# Designing a minibinder against inosine-5'-monophosphate dehydrogenase

The surface covered by the binder was a largely helical face of inosine-5'-monophosphate dehydrogenase, with nonpolar side chains bordered by charged ones. Nothing was assayed, so every structure and effect on binding here is a computed prediction.

Target sequence: MKTAAQLLKLKVMQNQPVHSIAPDQMVLEALKLMAEKNVGALPVIEEGRVVGVFSERDYARKVVLQGRSSVGTPVRAIMSAPVVTADSRQSVERCMMVMTDSHLRHLPVVDGDQLIGLLSIGDLVKEAIVEQADLIRQLEHYIRGQ

Starting binder: LRALFRRFLMIMEIYLDAPGDDDDEFAEVVGMFRALAERLRRRFPDDEEVRAFVDEAEDKLDEGEERRNQ

In silico complex, binder last:
Amino acid sequence: MKTAAQLLKLKVMQNQPVHSIAPDQMVLEALKLMAEKNVGALPVIEEGRVVGVFSERDYARKVVLQGRSSVGTPVRAIMSAPVVTADSRQSVERCMMVMTDSHLRHLPVVDGDQLIGLLSIGDLVKEAIVEQADLIRQLEHYIRGQ
Amino acid sequence: LRALFRRFLMIMEIYLDAPGDDDDEFAEVVGMFRALAERLRRRFPDDEEVRAFVDEAEDKLDEGEERRNQ
């Protein structure tokens, strides 16, 4: 079973370092960063600590549908907070359980107080399916007497 | 074996209950589940427990796709 840190290493090797936004920056700045870096969510960092998560879903539900201005609304006003985080050594399965129990779509991963990445439910599920396929392959070998 | 099937269905339910907005990811994840279920059907064609599990998994995937298309 991979840990959150191991899964993040695979993502970094494939595409992207972690980007973040400050709570006093405006929603428009966050949207521009998400578009530039091709990500759907950003961890919100204040004084080196994760204080929330801002996502495209937050924008749609809390800015657009409520008629707020992306230019005049700071991220702290509509971000998902208080934040739930995962320790870097927690398993993929544990992370999925945390996200399910807390109804989260994104989970910041920390090593101590330091943000090392952001995982989505899709990231975790795809890895869980890969692990499930490997277990099934091992079972096939056991049943066949190998 | 039953523990393995229960875990598979649990992972499916976790994803299908809240799949997010990315249609390409959704198709990819559902396809991965279907491929794994079909592998089980091919590899254990005479096992009634496997067949029942695969049928249930495919039914849940069909339901998840119908829900998304509403």

The starting binder, which laid its first two helices across this face, served as the first lead. Mutated residues always belong to the binder, and those numbered above 70 to the target.

## Asparagine in place of Ala18 and Val29, alanine in place of Phe33

In the model, these mutations appeared to compromise binding severely. Val29 had packed against target Lys126, and Phe33 against Val125 and Ile129. Their replacements only grazed the target, as did Asn18, suggesting a costly loss of nonpolar packing.

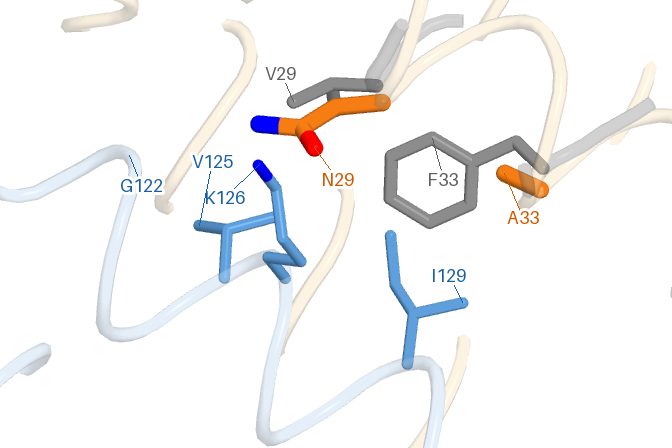
Asn29 and Ala33 near target Val125, Lys126 and Ile129, with old side chains gray, new ones orange and the target blue. Only one of the repeated predictions is pictured each time, with dashes for its possible hydrogen bonds; the text follows the consensus of the predictions, so the two can differ.

## Proline in place of Ala3, tryptophan in place of Leu4, glutamate in place of Met10

Judged against the starting binder, this mutant conferred improved predicted binding and became the current lead. Trp4 kept leucine's contacts with target Leu135 and Ile136, and also packed on Gln132 and hydrogen-bonded to its backbone. Pro3 and Glu10 made no steady contact, leaving tryptophan a plausible but unproven cause.

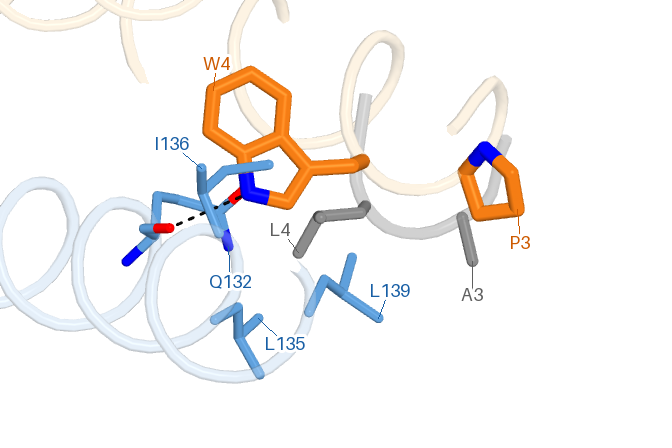
Trp4 and Pro3, with target Gln132, Leu135 and Ile136.

## Leucine in place of Ile14, methionine in place of Tyr15, tryptophan in place of Phe33

Predicted binding trailed far behind that of the current lead. The binder shifted, and although Leu14 gained target His103 and Arg105, Met15 lost Gly122. Trp33 lost Val125 and barely reached Ile129, so a larger ring did not ensure better packing.

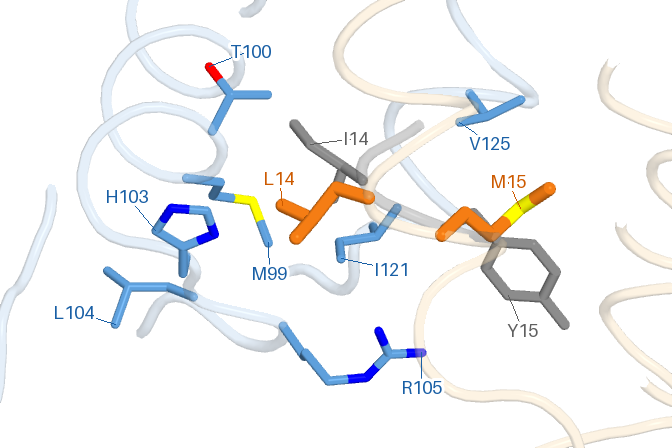
Leu14 and Met15 near target His103, Ile121 and Val125, with the old binder laid onto the new pose.

## Arginine in place of Leu9, alanine in place of Asp24, tyrosine in place of Ala27

In summary, the prediction was a neutral change, and the lead stayed. None of these positions held a steady target contact before or after, which probably explained their tolerance.

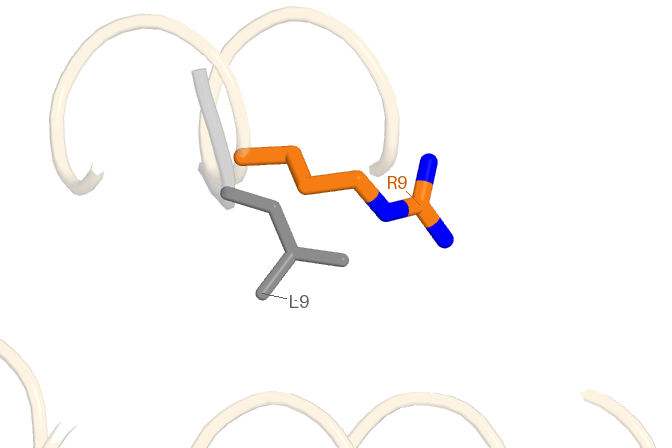
Arg9, with no target residue close enough to draw.

## Glutamate in place of Gly20, glutamine in place of Asp21, tryptophan in place of Glu28

All told, this mutant was predicted to bind more weakly. The binder shifted and lost two salt bridges, from Asp21 to target Arg105 and from Glu28 to Lys126. Trp28 packed on Lys126 and Val130, apparently without compensating, while Glu20 only brushed the target.

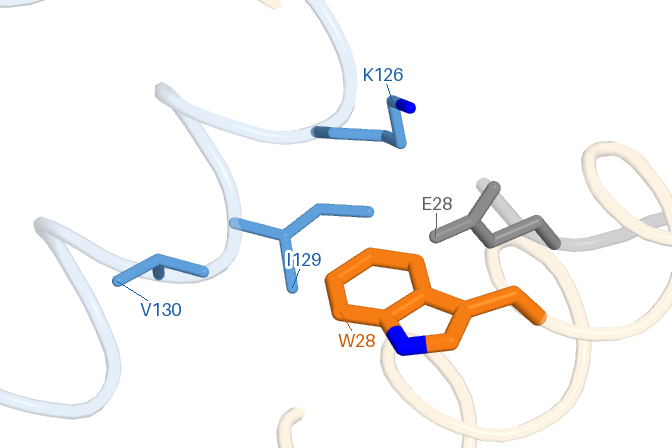
Trp28 beside target Lys126, Ile129 and Val130.

## Alanine in place of Leu1, valine in place of Phe8, leucine in place of Phe33

Modelling placed this mutant far below the current lead. Positions 1 and 8 had made only light contact, whereas Leu33, in a shifted pose, kept target Ile129 but lost Val125. Every replacement of Phe33 fared badly, though always alongside other mutations.

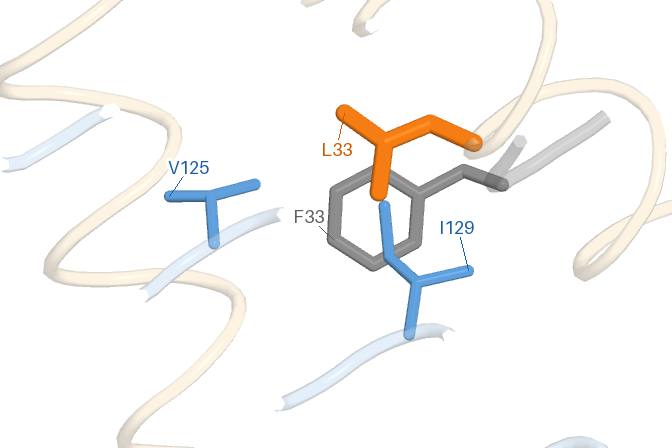
Leu33 with target Val125 and Ile129.

## Methionine in place of Leu1 and Leu40, glutamate in place of Pro19

These mutations appeared to boost predicted binding, and all were carried into a new lead. Their own contacts did not explain the gain: Met1 had no steady partner, Glu19 grazed target Arg57, and Met40 loosened its hold on Ile136.

The binder also shifted. Trp4 gave up its hydrogen bond and Ile136 contact and settled on target Ala128, while Arg7 reached Met96 and Met97. Similar shifts had occurred in poorer mutants, so this movement alone was no explanation either.

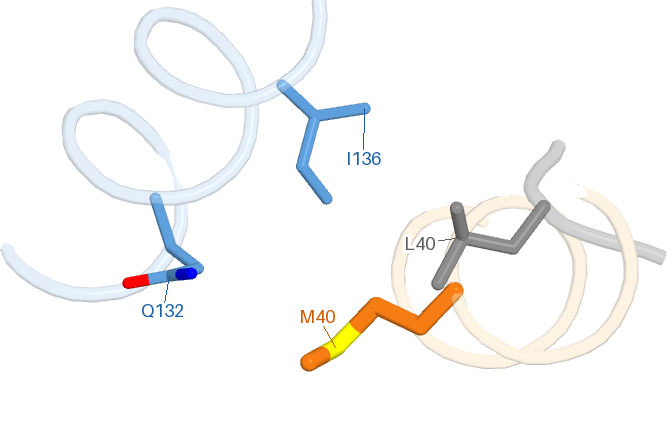
Met40 near target Gln132 and Ile136.

## Methionine in place of Ile14, histidine in place of Tyr15, isoleucine in place of Leu36

Against the current lead, this set conferred greatly diminished predicted binding, with no reliable placement on the target. Ile14 and Tyr15 had covered target Ile121 and its neighbours, and Leu36 had rested on Ile129, Gln132 and Ala133. Reshaping both patches may have spoiled the fit.

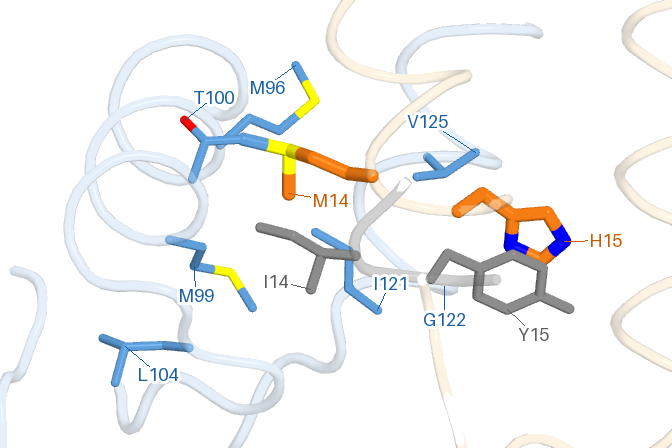
Met14 and His15, with target Thr100, Ile121 and Val125.

## Glutamine in place of Ile11, glutamate in place of Met32, tyrosine in place of Arg39

Predicted binding fell far short of the lead's, and no dependable pose emerged. Ile11 had nestled among target Met96, Thr100, Ile121, Leu124 and Val125, Met32 on Lys126 and Ile129, and Arg39 on Ile136. Burying polar groups at positions 11 and 32 was probably costly.

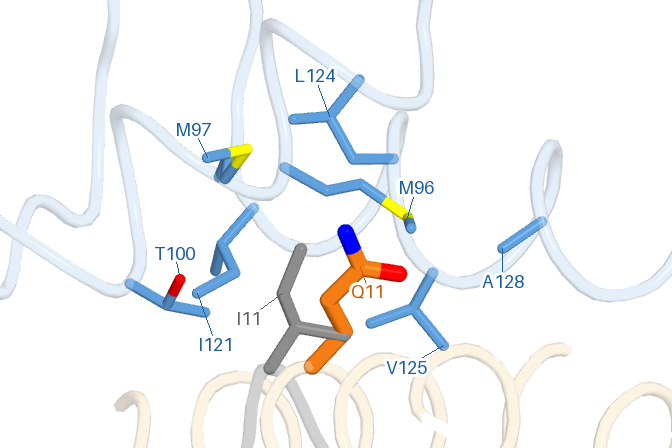
Gln11 amid target Met96, Ile121 and Val125, with the mutant laid onto the earlier pose.

## Tyrosine in place of Ile11, aspartate in place of Glu19, lysine in place of Arg39

The computed verdict was a large setback. Tyr11 kept target Met96 and Thr100 but lost Ile121, Leu124 and Val125, suggesting that its ring did not fit the pocket. Lys39 lost Ile136, while Asp19 still grazed target Arg57.

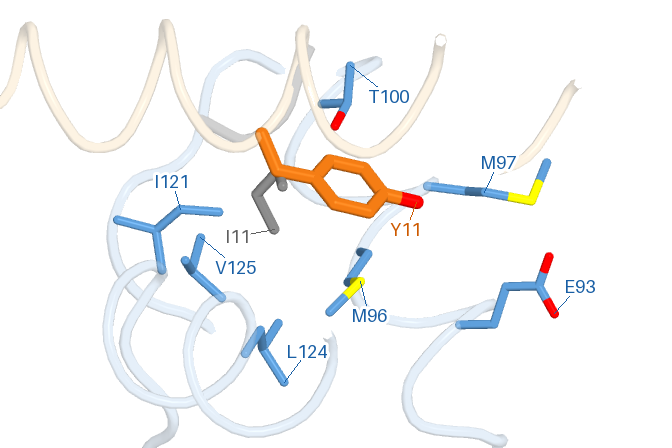
Tyr11 with target Met96, Thr100, Ile121 and Val125.

## Glutamine in place of Trp4 and Ile14, leucine in place of Arg7

Overall, this mutant was predicted to bind no differently, and was not kept. Gln4 lost most of tryptophan's packing, and Leu7 kept arginine's packing without its salt bridge to target Glu93. Gln14 still lay against His103 and Ile121 and hydrogen-bonded to the backbones of Met99 and Leu104, possibly offsetting those losses.

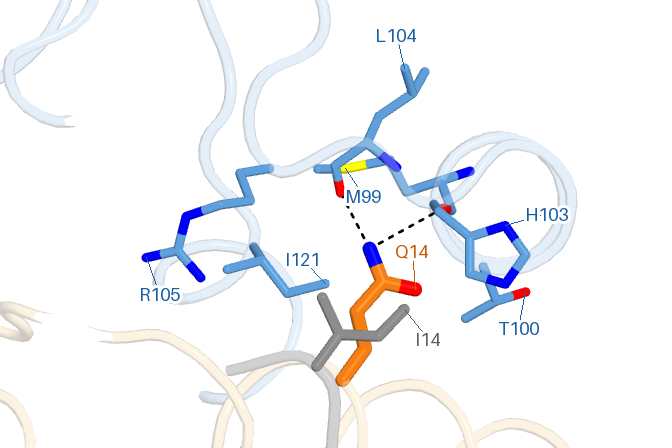
Gln14 beside target Met99, His103, Leu104 and Ile121.

## Glutamate in place of Arg7, valine in place of Ile11, phenylalanine in place of Val29

The model ranked this mutant far below the current lead. The shorter Val11 lost target Thr100 and Leu124, and Phe29 traded Lys126 for Ile129. Glu7 lost the bridge to Glu93, but so had Leu7 in a neutral mutant, making charge repulsion or poorer packing likelier causes.

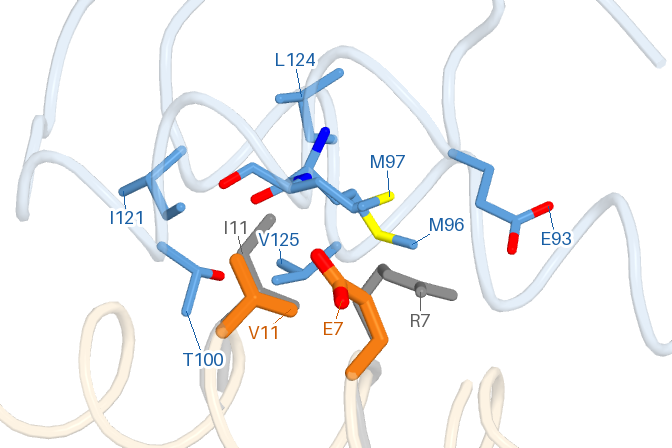
Val11 and Glu7 with target Glu93, Met96, Thr100 and Leu124.

## Tyrosine in place of Phe8 and Leu36, lysine in place of Glu25

These mutations appeared to weaken predicted binding sharply, leaving the pose unresolved. Phe8 and Leu36 had both packed on target Ile129, where tyrosine may have been too large or polar. Lys25 put a positive charge where glutamate had paired with Lys126.

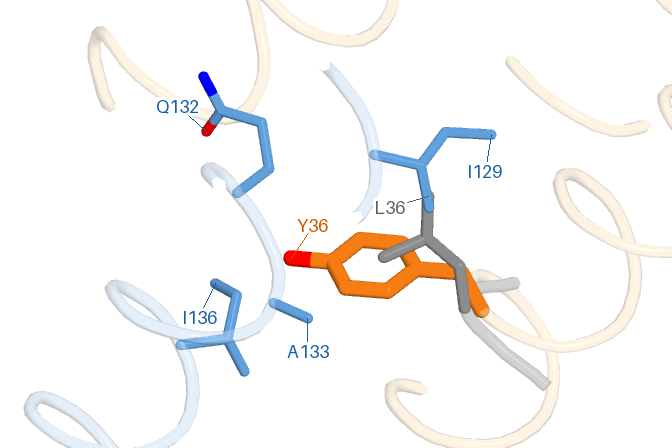
Tyr36 with target Ile129, Gln132 and Ala133.

## Aspartate in place of Glu19 and Glu25, methionine in place of Phe44

Compared with the current lead, this set conferred no appreciable change in predicted binding and was set aside. Asp25 kept the salt bridge to target Lys126, and Met44 the packing on Ile136. Asp19 gained a bridge to target Arg61, while binder Asp17 lost one to Arg105.

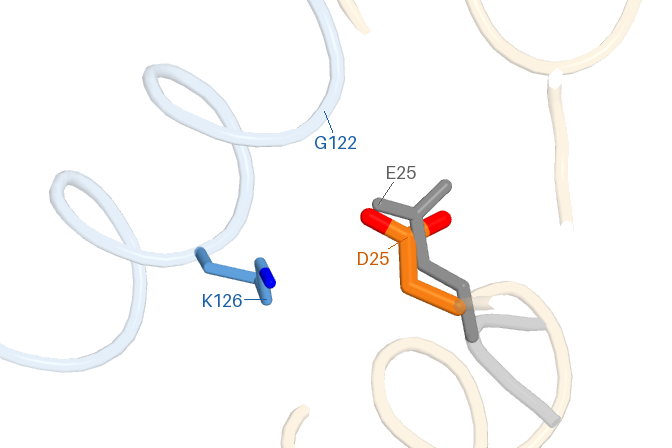
Asp25 near target Gly122 and Lys126.

## Leucine in place of Trp4, methionine in place of Phe5, tyrosine in place of Arg68

Predicted binding resembled that of the current lead, which was retained. The binder shifted, and Leu4 packed on target Leu135, Ile136 and Leu139 where tryptophan had used Ala128 and Gln132. Positions 5 and 68 had no steady contacts, so tryptophan seemed dispensable in this background.

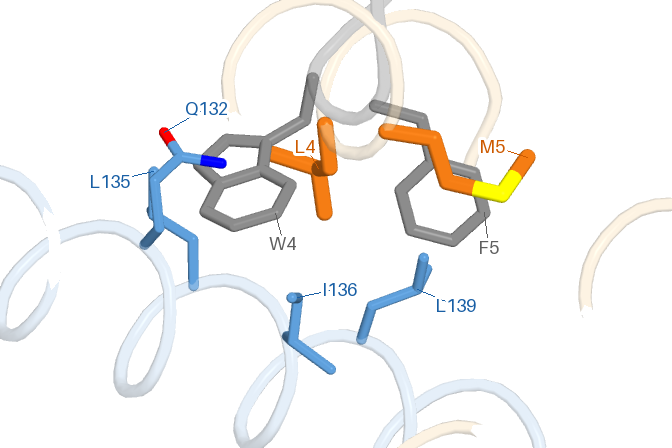
Leu4 and Met5 with target Gln132, Leu135 and Ile136, the old binder laid onto the new pose.

## Tryptophan in place of Tyr15, histidine in place of Ala18, leucine in place of Glu25

The prediction amounted to a severe setback, with no trustworthy pose. Tyr15 had fitted against target Ile121, Gly122 and Val125, where tryptophan may have been too bulky. Leu25 could not form a salt bridge with Lys126, and Ala18 had only skimmed Arg105.

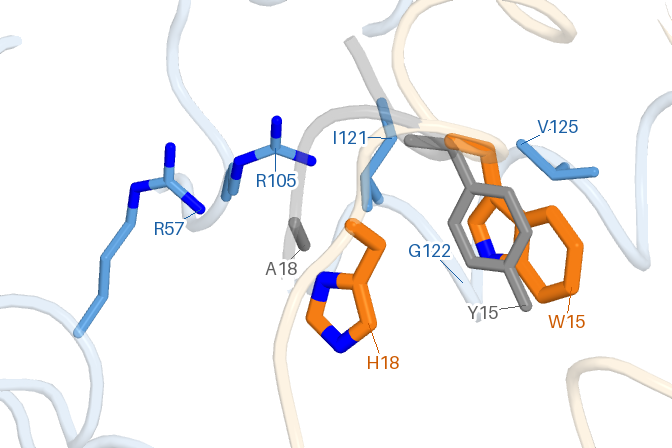
Trp15 and His18 with target Arg105, Ile121 and Val125.

## The best design and what the target wants

The best design carried Met1, Pro3, Trp4, Glu10, Glu19 and Met40. It had a confidently modelled interface and was predicted to bind better than the start.

Final binder: MRPWFRRFLEIMEIYLDAEGDDDDEFAEVVGMFRALAERMRRRFPDDEEVRAFVDEAEDKLDEGEERRNQ

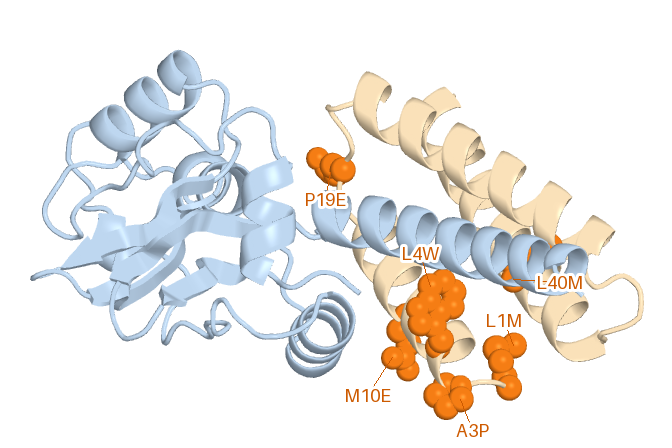
The final complex, with the target pale blue, the binder pale orange and side chains that differ from the start as orange spheres.

Because mutations came in groups, each positional preference remains an inference. The predictions favored a closely fitted nonpolar centre: binder Ile11 in the pocket between target Met96 and Val125, Tyr15 over Ile121 and Gly122, and Phe8, Val29, Met32, Phe33 and Leu36 along the stretch from Val125 to Ala133. At the rim, they favored acidic side chains at binder positions 25 and 28, facing target Lys126. Binder positions 4, 7 and 14 had more latitude, with glutamine tolerated at 14, where it could reach the target's backbone.

The predictions argued against changing the size or polarity of Ile11, replacing Tyr15, Phe33 or Leu36, and giving up the salt bridges to Lys126.